Designing a minibinder against UPF0248 protein DRP03_01165

An arginine near the end of the target's chain offers a binder a positive charge, a long side chain to lie against and a backbone open to hydrogen bonds. The target is UPF0248 protein DRP03_01165 from a Candidatus Aenigmatarchaeota archaeon, and the binder is a helical protein of 86 residues. All structures and outcomes here are computed, and none has been tested in the laboratory.

Target sequence: MVYNTINKLKWTNKLGRCKIIFVHRGATNNIKTISGDQITEVRKTYFCYKSNGKETFIPYHRVKMIKIDGRVIWKRLRRSG

Starting binder: DKSMNEVRQELINIVKRGISSKEEEFSNKYLNEFEDKLREYMDFFFDYGLIDSKKVQKELEFMQSLLDNEYITKKELRDLLKILRQ

Predicted complex (target, then binder):
């Protein structure tokens, strides 16, 4: 669950070491990456991040991957079969 | 591009098929179809900024829980159908 992963990173002070990769319309290949230290709020269904003075809300269902120190710690998987 | 109402109706149809199924468990094909459409529907709430009310927030929490679970139940589909038809 993305919420549990991001919330754990927040409370263990590891957000600054992580990257969040998510679907974003208008970005190159509709994918955007942010640093976890840009996150301003963690809610049950979405997180908020700030970039260039603008705050943006990203629902967890758009998240594709979470990395820490370049290593994948969470990735959205498809059901096989 | 599909409207929110069109996506909502497509999701309703998928949910009704699941409720009416005689199978003991939902197939991965059905679950993928359901989850893809549910994510598409949820996107409208964030795209149009429809996330401020406590009622909508609780409904989004419920929908997210359906995406987080490996399996869903017919009761959960019936509960979702009530939300979709209000």
């Amino acid at each position: 669950m993305v919420y549990n992963t991001i919330n754990k990173l927040k409370w263990t002070n590891k957000l600054g070491r992580c990257k969040i990769i998510f679907v974003h319309r208008g970005a190159t290949n509709n994918i955007k990456t942010i640093s976890g230290d840009q996150i301003t709020e963690v809610r049950k269904t979405y997180f908020c991040y700030k970039s260039n003075g603008k705050e943006t809300f990203i629902p967890y269902h758009r998240v594709k991957m979470i990395k820490i120190d370049g290593r994948v710690i969470w990735k959205r998987l498809r059901r096989s079969g | 591009d599909k409207s929110m109402n069109e996506v909502r109706q497509e999701l309703i149809n998928i949910v009704k098929r699941g409720i009416s199924s005689k199978e003991e468990e939902f197939s991965n094909k059905y679950l993928n179809e359901f989850e893809d459409k549910l994510r598409e529907y949820m996107d409208f709430f964030f795209d149009y900024g429809l996330i401020d009310s406590k009622k909508v927030q609780k409904e989004l929490e419920f929908m997210q829980s359906l995406l987080d679970n490996e399996y869903i139940t017919k009761k959960e589909l019936r509960d979702l159908l009530k939300i979709l038809r209000q």

That arginine is R79. The site also includes the target's H61 and R62 in a helix, and Y46, F57 and P59 in strands. Each trial mutates the current lead, initially the starting binder, and is compared with it.

What happens with F46H/E61D? In the binder's second helix, F46 rests against the target's Y46, P59 and H61, while E61 in the third helix lies against the target's K44 and T45. The pair is expected to reduce affinity greatly, and no reliable binding pose emerges. A polar histidine may suit this ring-rich patch poorly, but the shorter acid could also contribute.

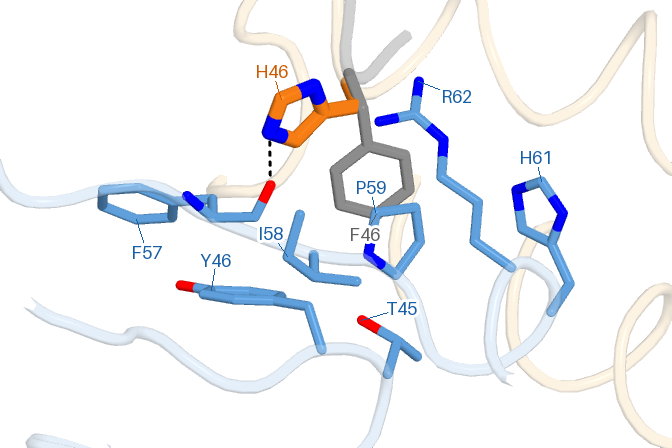
F46H near the target's Y46, P59 and H61, with the old side chain in gray, the new one in orange and target residues in blue. Dashes in these pictures mark polar contacts in a single prediction; the text goes by what most predictions agree on, which may be fewer bonds.

How does N32R fare? N32, in the second helix, touches the target's R79 and hydrogen bonds to its backbone. The mutation is predicted to be deleterious. The binder's placement becomes uncertain, plausibly because a long, positive side chain now faces an arginine-rich tail.

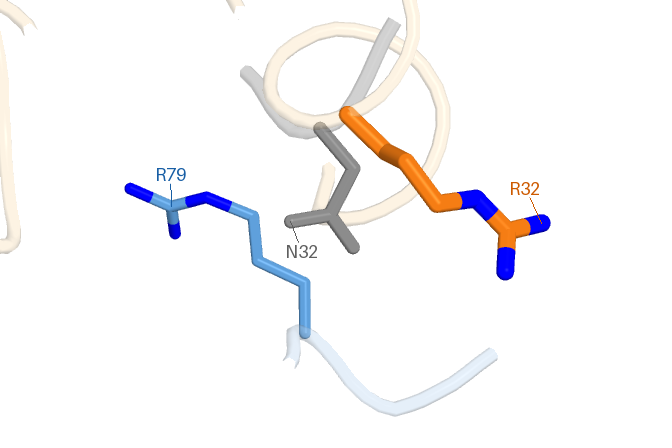
N32R beside the target's R79.

What does L31T do to the neighboring position, where leucine leans on the target's R79? It is predicted to be neutral. Threonine keeps the contact, suggesting that leucine's full bulk is unnecessary, but the mutation is not retained.

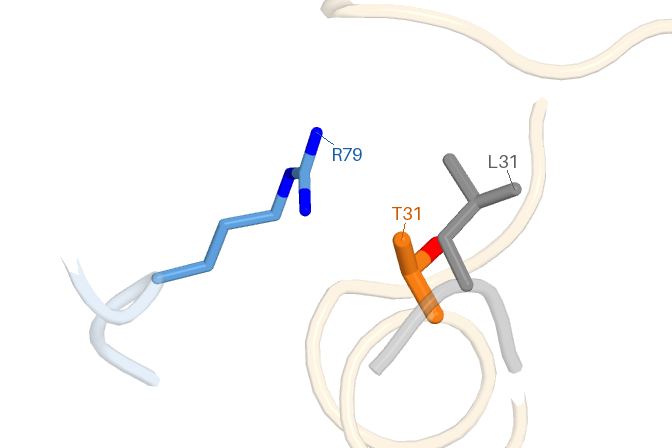
L31T beside the target's R79.

What about E61N, which replaces the glutamate lying against the target's K44 and T45? This is expected to reduce affinity. Asparagine only grazes those residues, although the binder's N32 gains contact with the target's R78 and its L60 with T45. Glutamate's reach, and perhaps its charge near a lysine, seems useful.

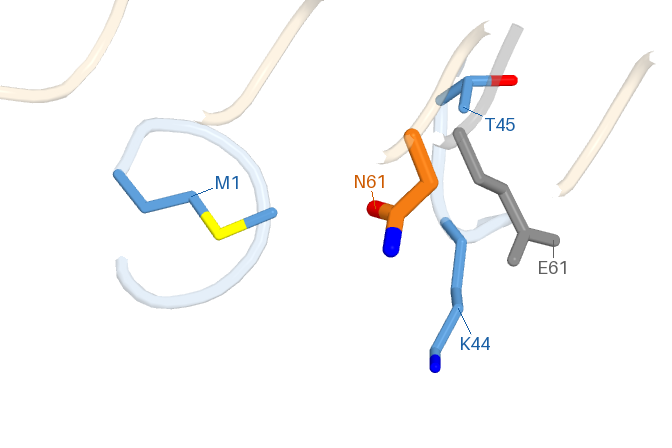
E61N with the target's M1, K44 and T45.

How does R39K compare? The binder's R39, in the second helix, touches the target's H61 and sits near the like charge of R76. The mutation is expected to enhance affinity, and this design becomes the current lead. Lysine has the same neighbors, while the binder's N32 picks up R78, L67 picks up H61 and F46 loses H61. Since the like charges remain close, the slimmer side chain may simply let the surfaces settle better.

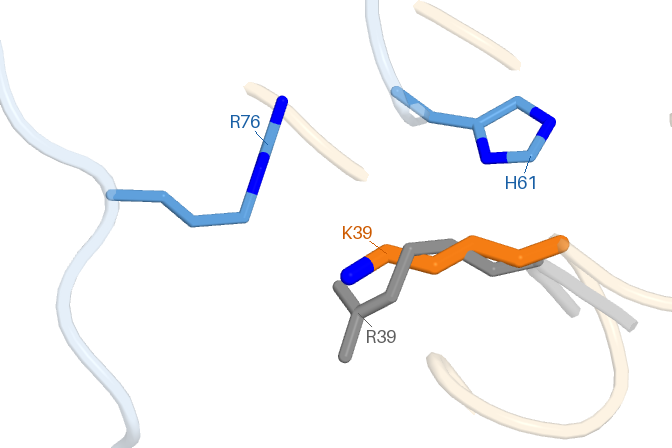
R39K with the target's H61 and R76.

What follows from L31P/K39E? L31 contacts the target's R79, and K39 lies on H61 near R76. Together the mutations are predicted to be strongly deleterious, leaving no dependable pose. Proline probably disrupts the second helix, though the charge reversal's share is unknown.

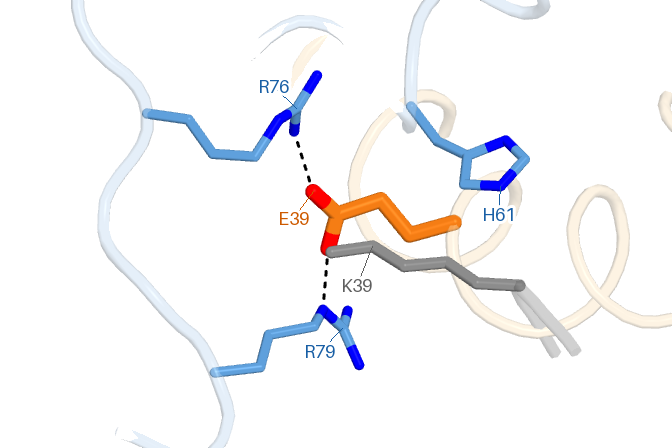
K39E with the target's H61, R76 and R79.

Does N69E matter? N69, in the third helix, hydrogen bonds to the target's R79 through its own backbone. The change is predicted to be neutral and is set aside. Glutamate makes the same bond, as suits a contact that does not use the side chain.

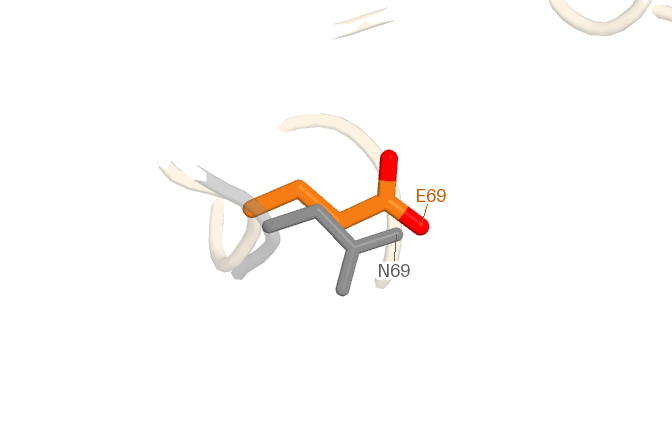
N69E, with no target residue close enough to draw.

What is the effect of I14L/N28D/D47E? I14, in the first helix, has no stable target contact. In the second, N28 touches the target's R79 and S80 and bonds to the S80 backbone, while D47 forms a salt bridge with R62. The combination is expected to reduce affinity. The binder shifts: D28 pairs with R78, neither L14 nor E47 holds a contact, and N32 lets go of R78 and R79. The new salt bridge apparently cannot repay these losses.

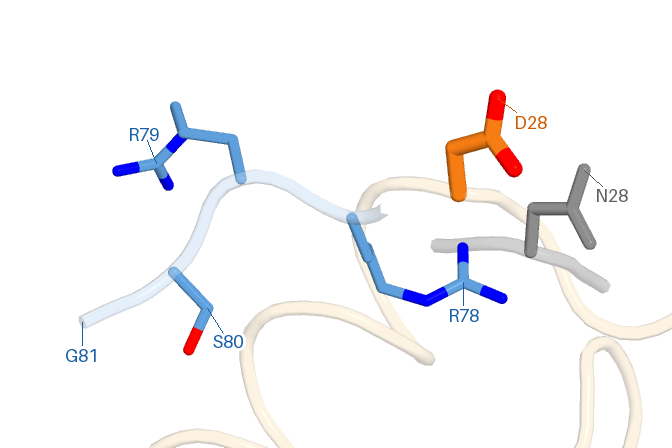
N28D with the target's R78, R79, S80 and G81.

What does L60A bring to the third helix, where leucine just brushes the target's T45? It is predicted to be deleterious. Alanine actually makes fuller contact with T45, so the contacts do not explain the result. Leucine may help support the binder's own fold.

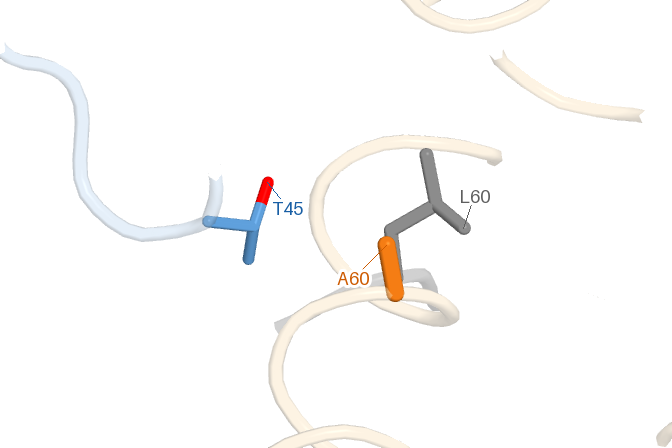
L60A beside the target's T45.

What about E70G, in a binder loop whose backbone hydrogen bonds to the target's R79? This mutation is expected to reduce affinity sharply, and the complex has no trustworthy pose. Glycine may loosen the loop in this particular sequence.

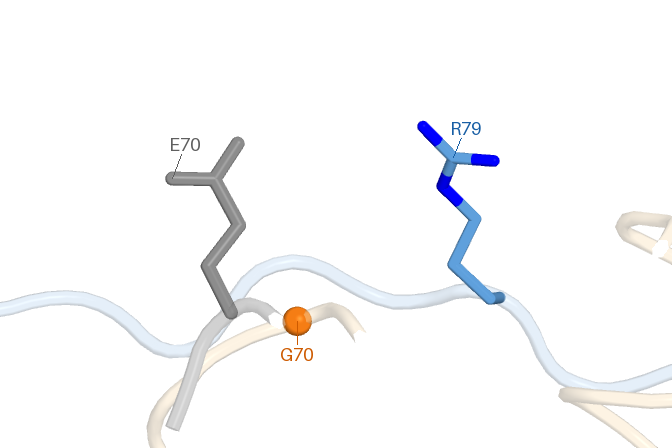
E70G beside the target's R79.

How does D43R turn out? D43, in the second helix, hydrogen bonds to the target's H61 and forms a salt bridge with R62. The swap is predicted to be strongly deleterious. No convincing pose remains, probably because a bulky positive group replaces the small acid that paired with R62.

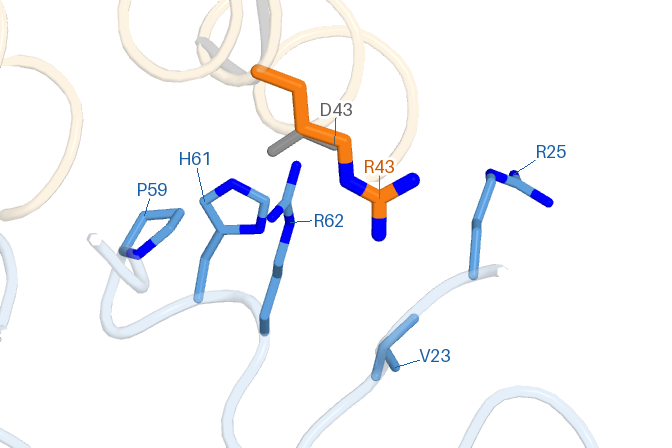
D43R laid onto the earlier design's pose, with the target's P59, H61 and R62.

What comes of N32D/K39E/Y71W? N32 touches the target's R78 and R79 and bonds to the R79 backbone, K39 lies on H61, and the loop residue Y71 skims R79. The set is expected to reduce affinity greatly. D32 moves to S80, which the binder's N28 loses, and W71 makes no lasting contact. E39 keeps H61 and gains a salt bridge with R78, so added charge pairing seems unable to offset the rearrangement along the tail.

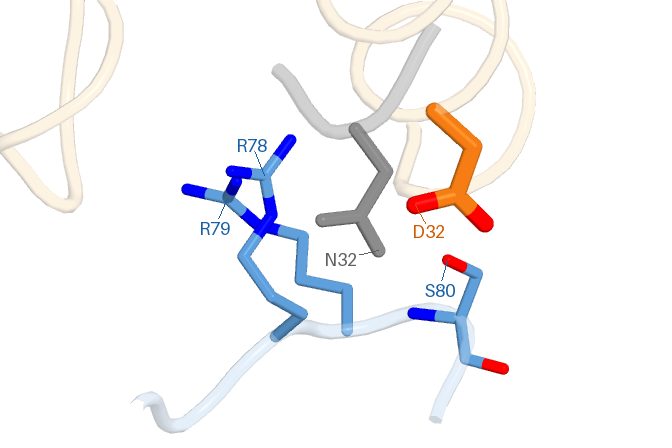
N32D with the target's R78, R79 and S80.

And N32Y/M42H/F46V, all in the second helix? N32 holds the target's R78 and R79, M42 touches H61, and F46 covers Y46 and P59. The prediction is strongly deleterious, with the binder's position unresolved. Crowding at the tail and lost nonpolar packing are both plausible, and no single mutation can be blamed.

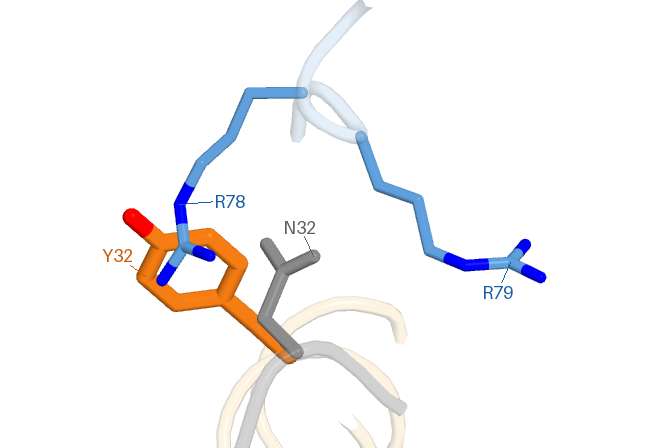
N32Y laid onto the earlier design's pose, with the target's R78 and R79.

What happens with D43E/L67F? D43 binds the target's H61 and R62, and L67 in the third helix touches H61. The pair is expected to reduce affinity greatly. Yet both new residues keep those contacts, and the binder's F46 adds H61 while L60 and Q64 engage T45. The contacts offer no explanation, though two larger side chains might strain the fit around H61.

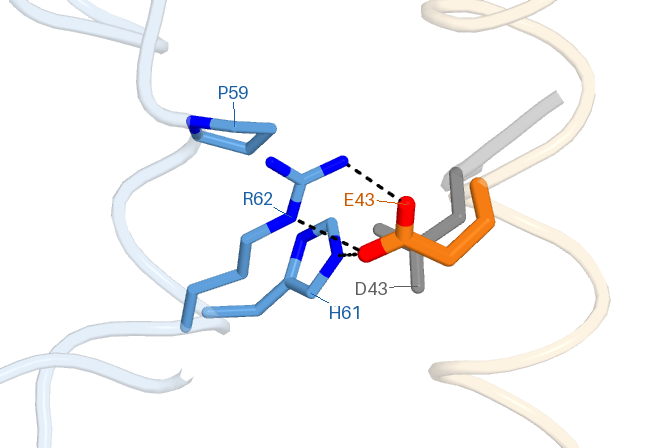
D43E with the target's P59, H61 and R62.

How does E35D/D43S do? E35, in the second helix, forms a salt bridge with the target's R79, and D43 holds H61 and R62. This is predicted to be deleterious. The binder moves, D35 switches to R78, S43 scarcely reaches its partners, and N28 loses R79 and S80. Fresh contacts with R78 and T45 evidently fall short, suggesting that the original acids help align the helix.

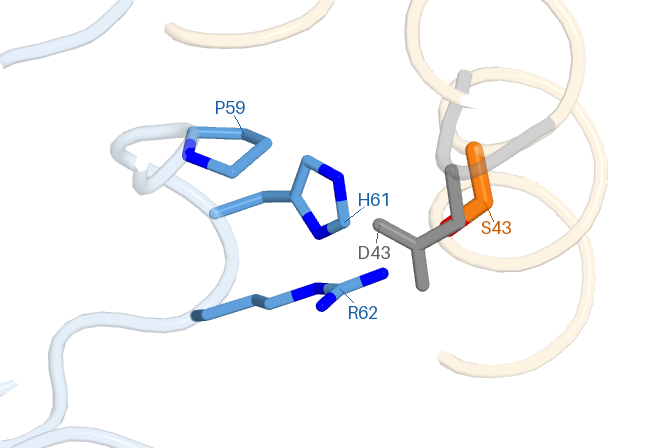
D43S with the target's P59, H61 and R62.

What does E70Y do to the loop residue whose backbone bonds to the target's R79? It is predicted to be neutral, and the current lead stays. Tyrosine preserves the bond, so a negative charge appears unnecessary here.

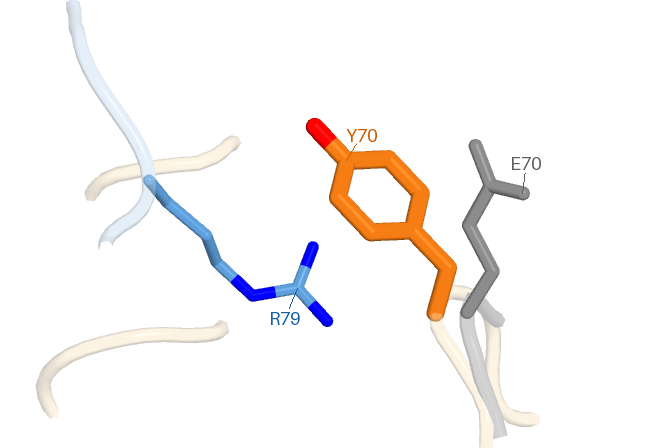
E70Y beside the target's R79.

What about K29S/D52F/E70G? Neither K29 in the second helix nor D52 in a loop has a persistent target contact, while E70 bonds to the target's R79 through its backbone. The trio is expected to enhance affinity, and all three mutations enter the current lead. F52 rests on the target's F57, S29 grazes G81 and G70 keeps the backbone bond. The binder's N32 trades packing on R79 for another hydrogen bond to it, N69 loses its bond, and N28 no longer packs against S80. The new aromatic contact is a plausible but unisolated cause. Since E70G alone is predicted to be strongly deleterious, its effect seems to depend on its companions.

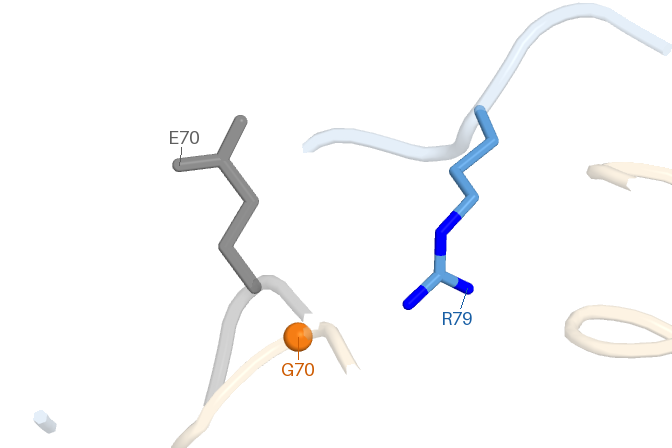
E70G and the target's R79.

Does E25R/I72P change anything, given that neither loop residue has a regular target contact? The pair is predicted to be beneficial and joins the current lead. The new residues also lack steady contacts, so any explanation is indirect. Proline might stiffen the loop near G70.

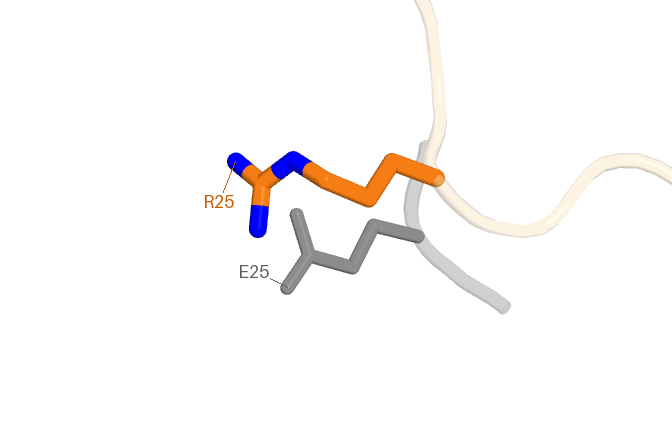
E25R, with no target residue near enough to show.

What results from D43L/Q64V/G70R? D43 binds the target's H61 and R62, Q64 in the third helix lightly touches T45, Y60 and H61, and the G70 backbone bonds to R79. The combination is expected to reduce affinity sharply, and no credible pose is found. Leucine cannot make aspartate's polar bonds, a likely factor, although the other mutations may contribute.

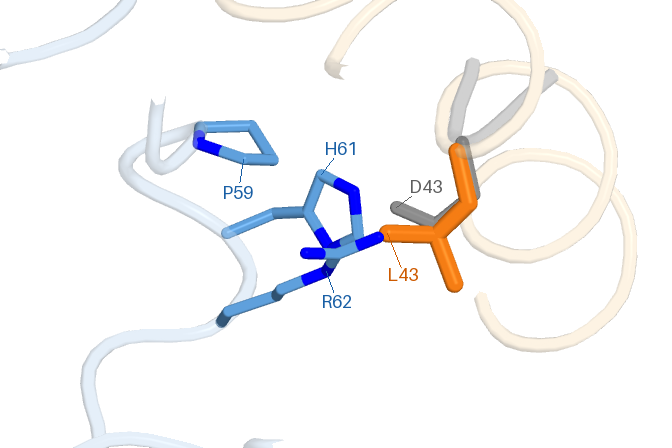
D43L laid onto the earlier design's pose, with the target's P59, H61 and R62.

The best design carries E25R/K29S/R39K/D52F/E70G/I72P. It has a confidently modelled interface and is expected to bind far better than the starting binder.

Final binder: DKSMNEVRQELINIVKRGISSKEERFSNSYLNEFEDKLKEYMDFFFDYGLIFSKKVQKELEFMQSLLDNGYPTKKELRDLLKILRQ

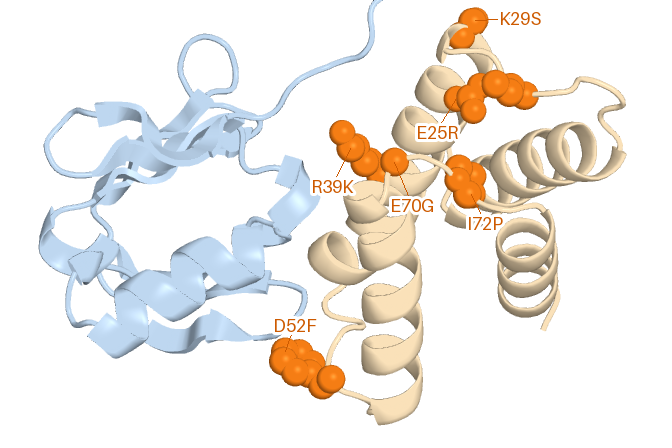
The whole final complex, with the target in pale blue, the binder in pale orange and side chains that differ from the start as orange spheres.

Against the target's H61 and R62, the predictions favor aspartates at binder positions 43 and 47, with M42, L67 and a lysine at 39 around the histidine. Every variant replacing D43 fares worse, though only arginine is tried alone. For the target's Y46, F57 and P59, they favor nonpolar side chains, supplied by F46, I51 and F52. Near the target's K44 and T45, they prefer the longer E61 and L60.

Along the target's tail, the favored arrangement has neutral hydrogen bonders at binder positions 28 and 32, with E35 pairing with R79 and D36 with R78. Position 31 accepts threonine, and positions 69 and 70 allow some side-chain variety. The predictions argue against arginine at 32 or 43, glycine at 70 on its own and, less directly, proline within the second helix or new acids that draw the binder away from its hydrogen bonds to the tail.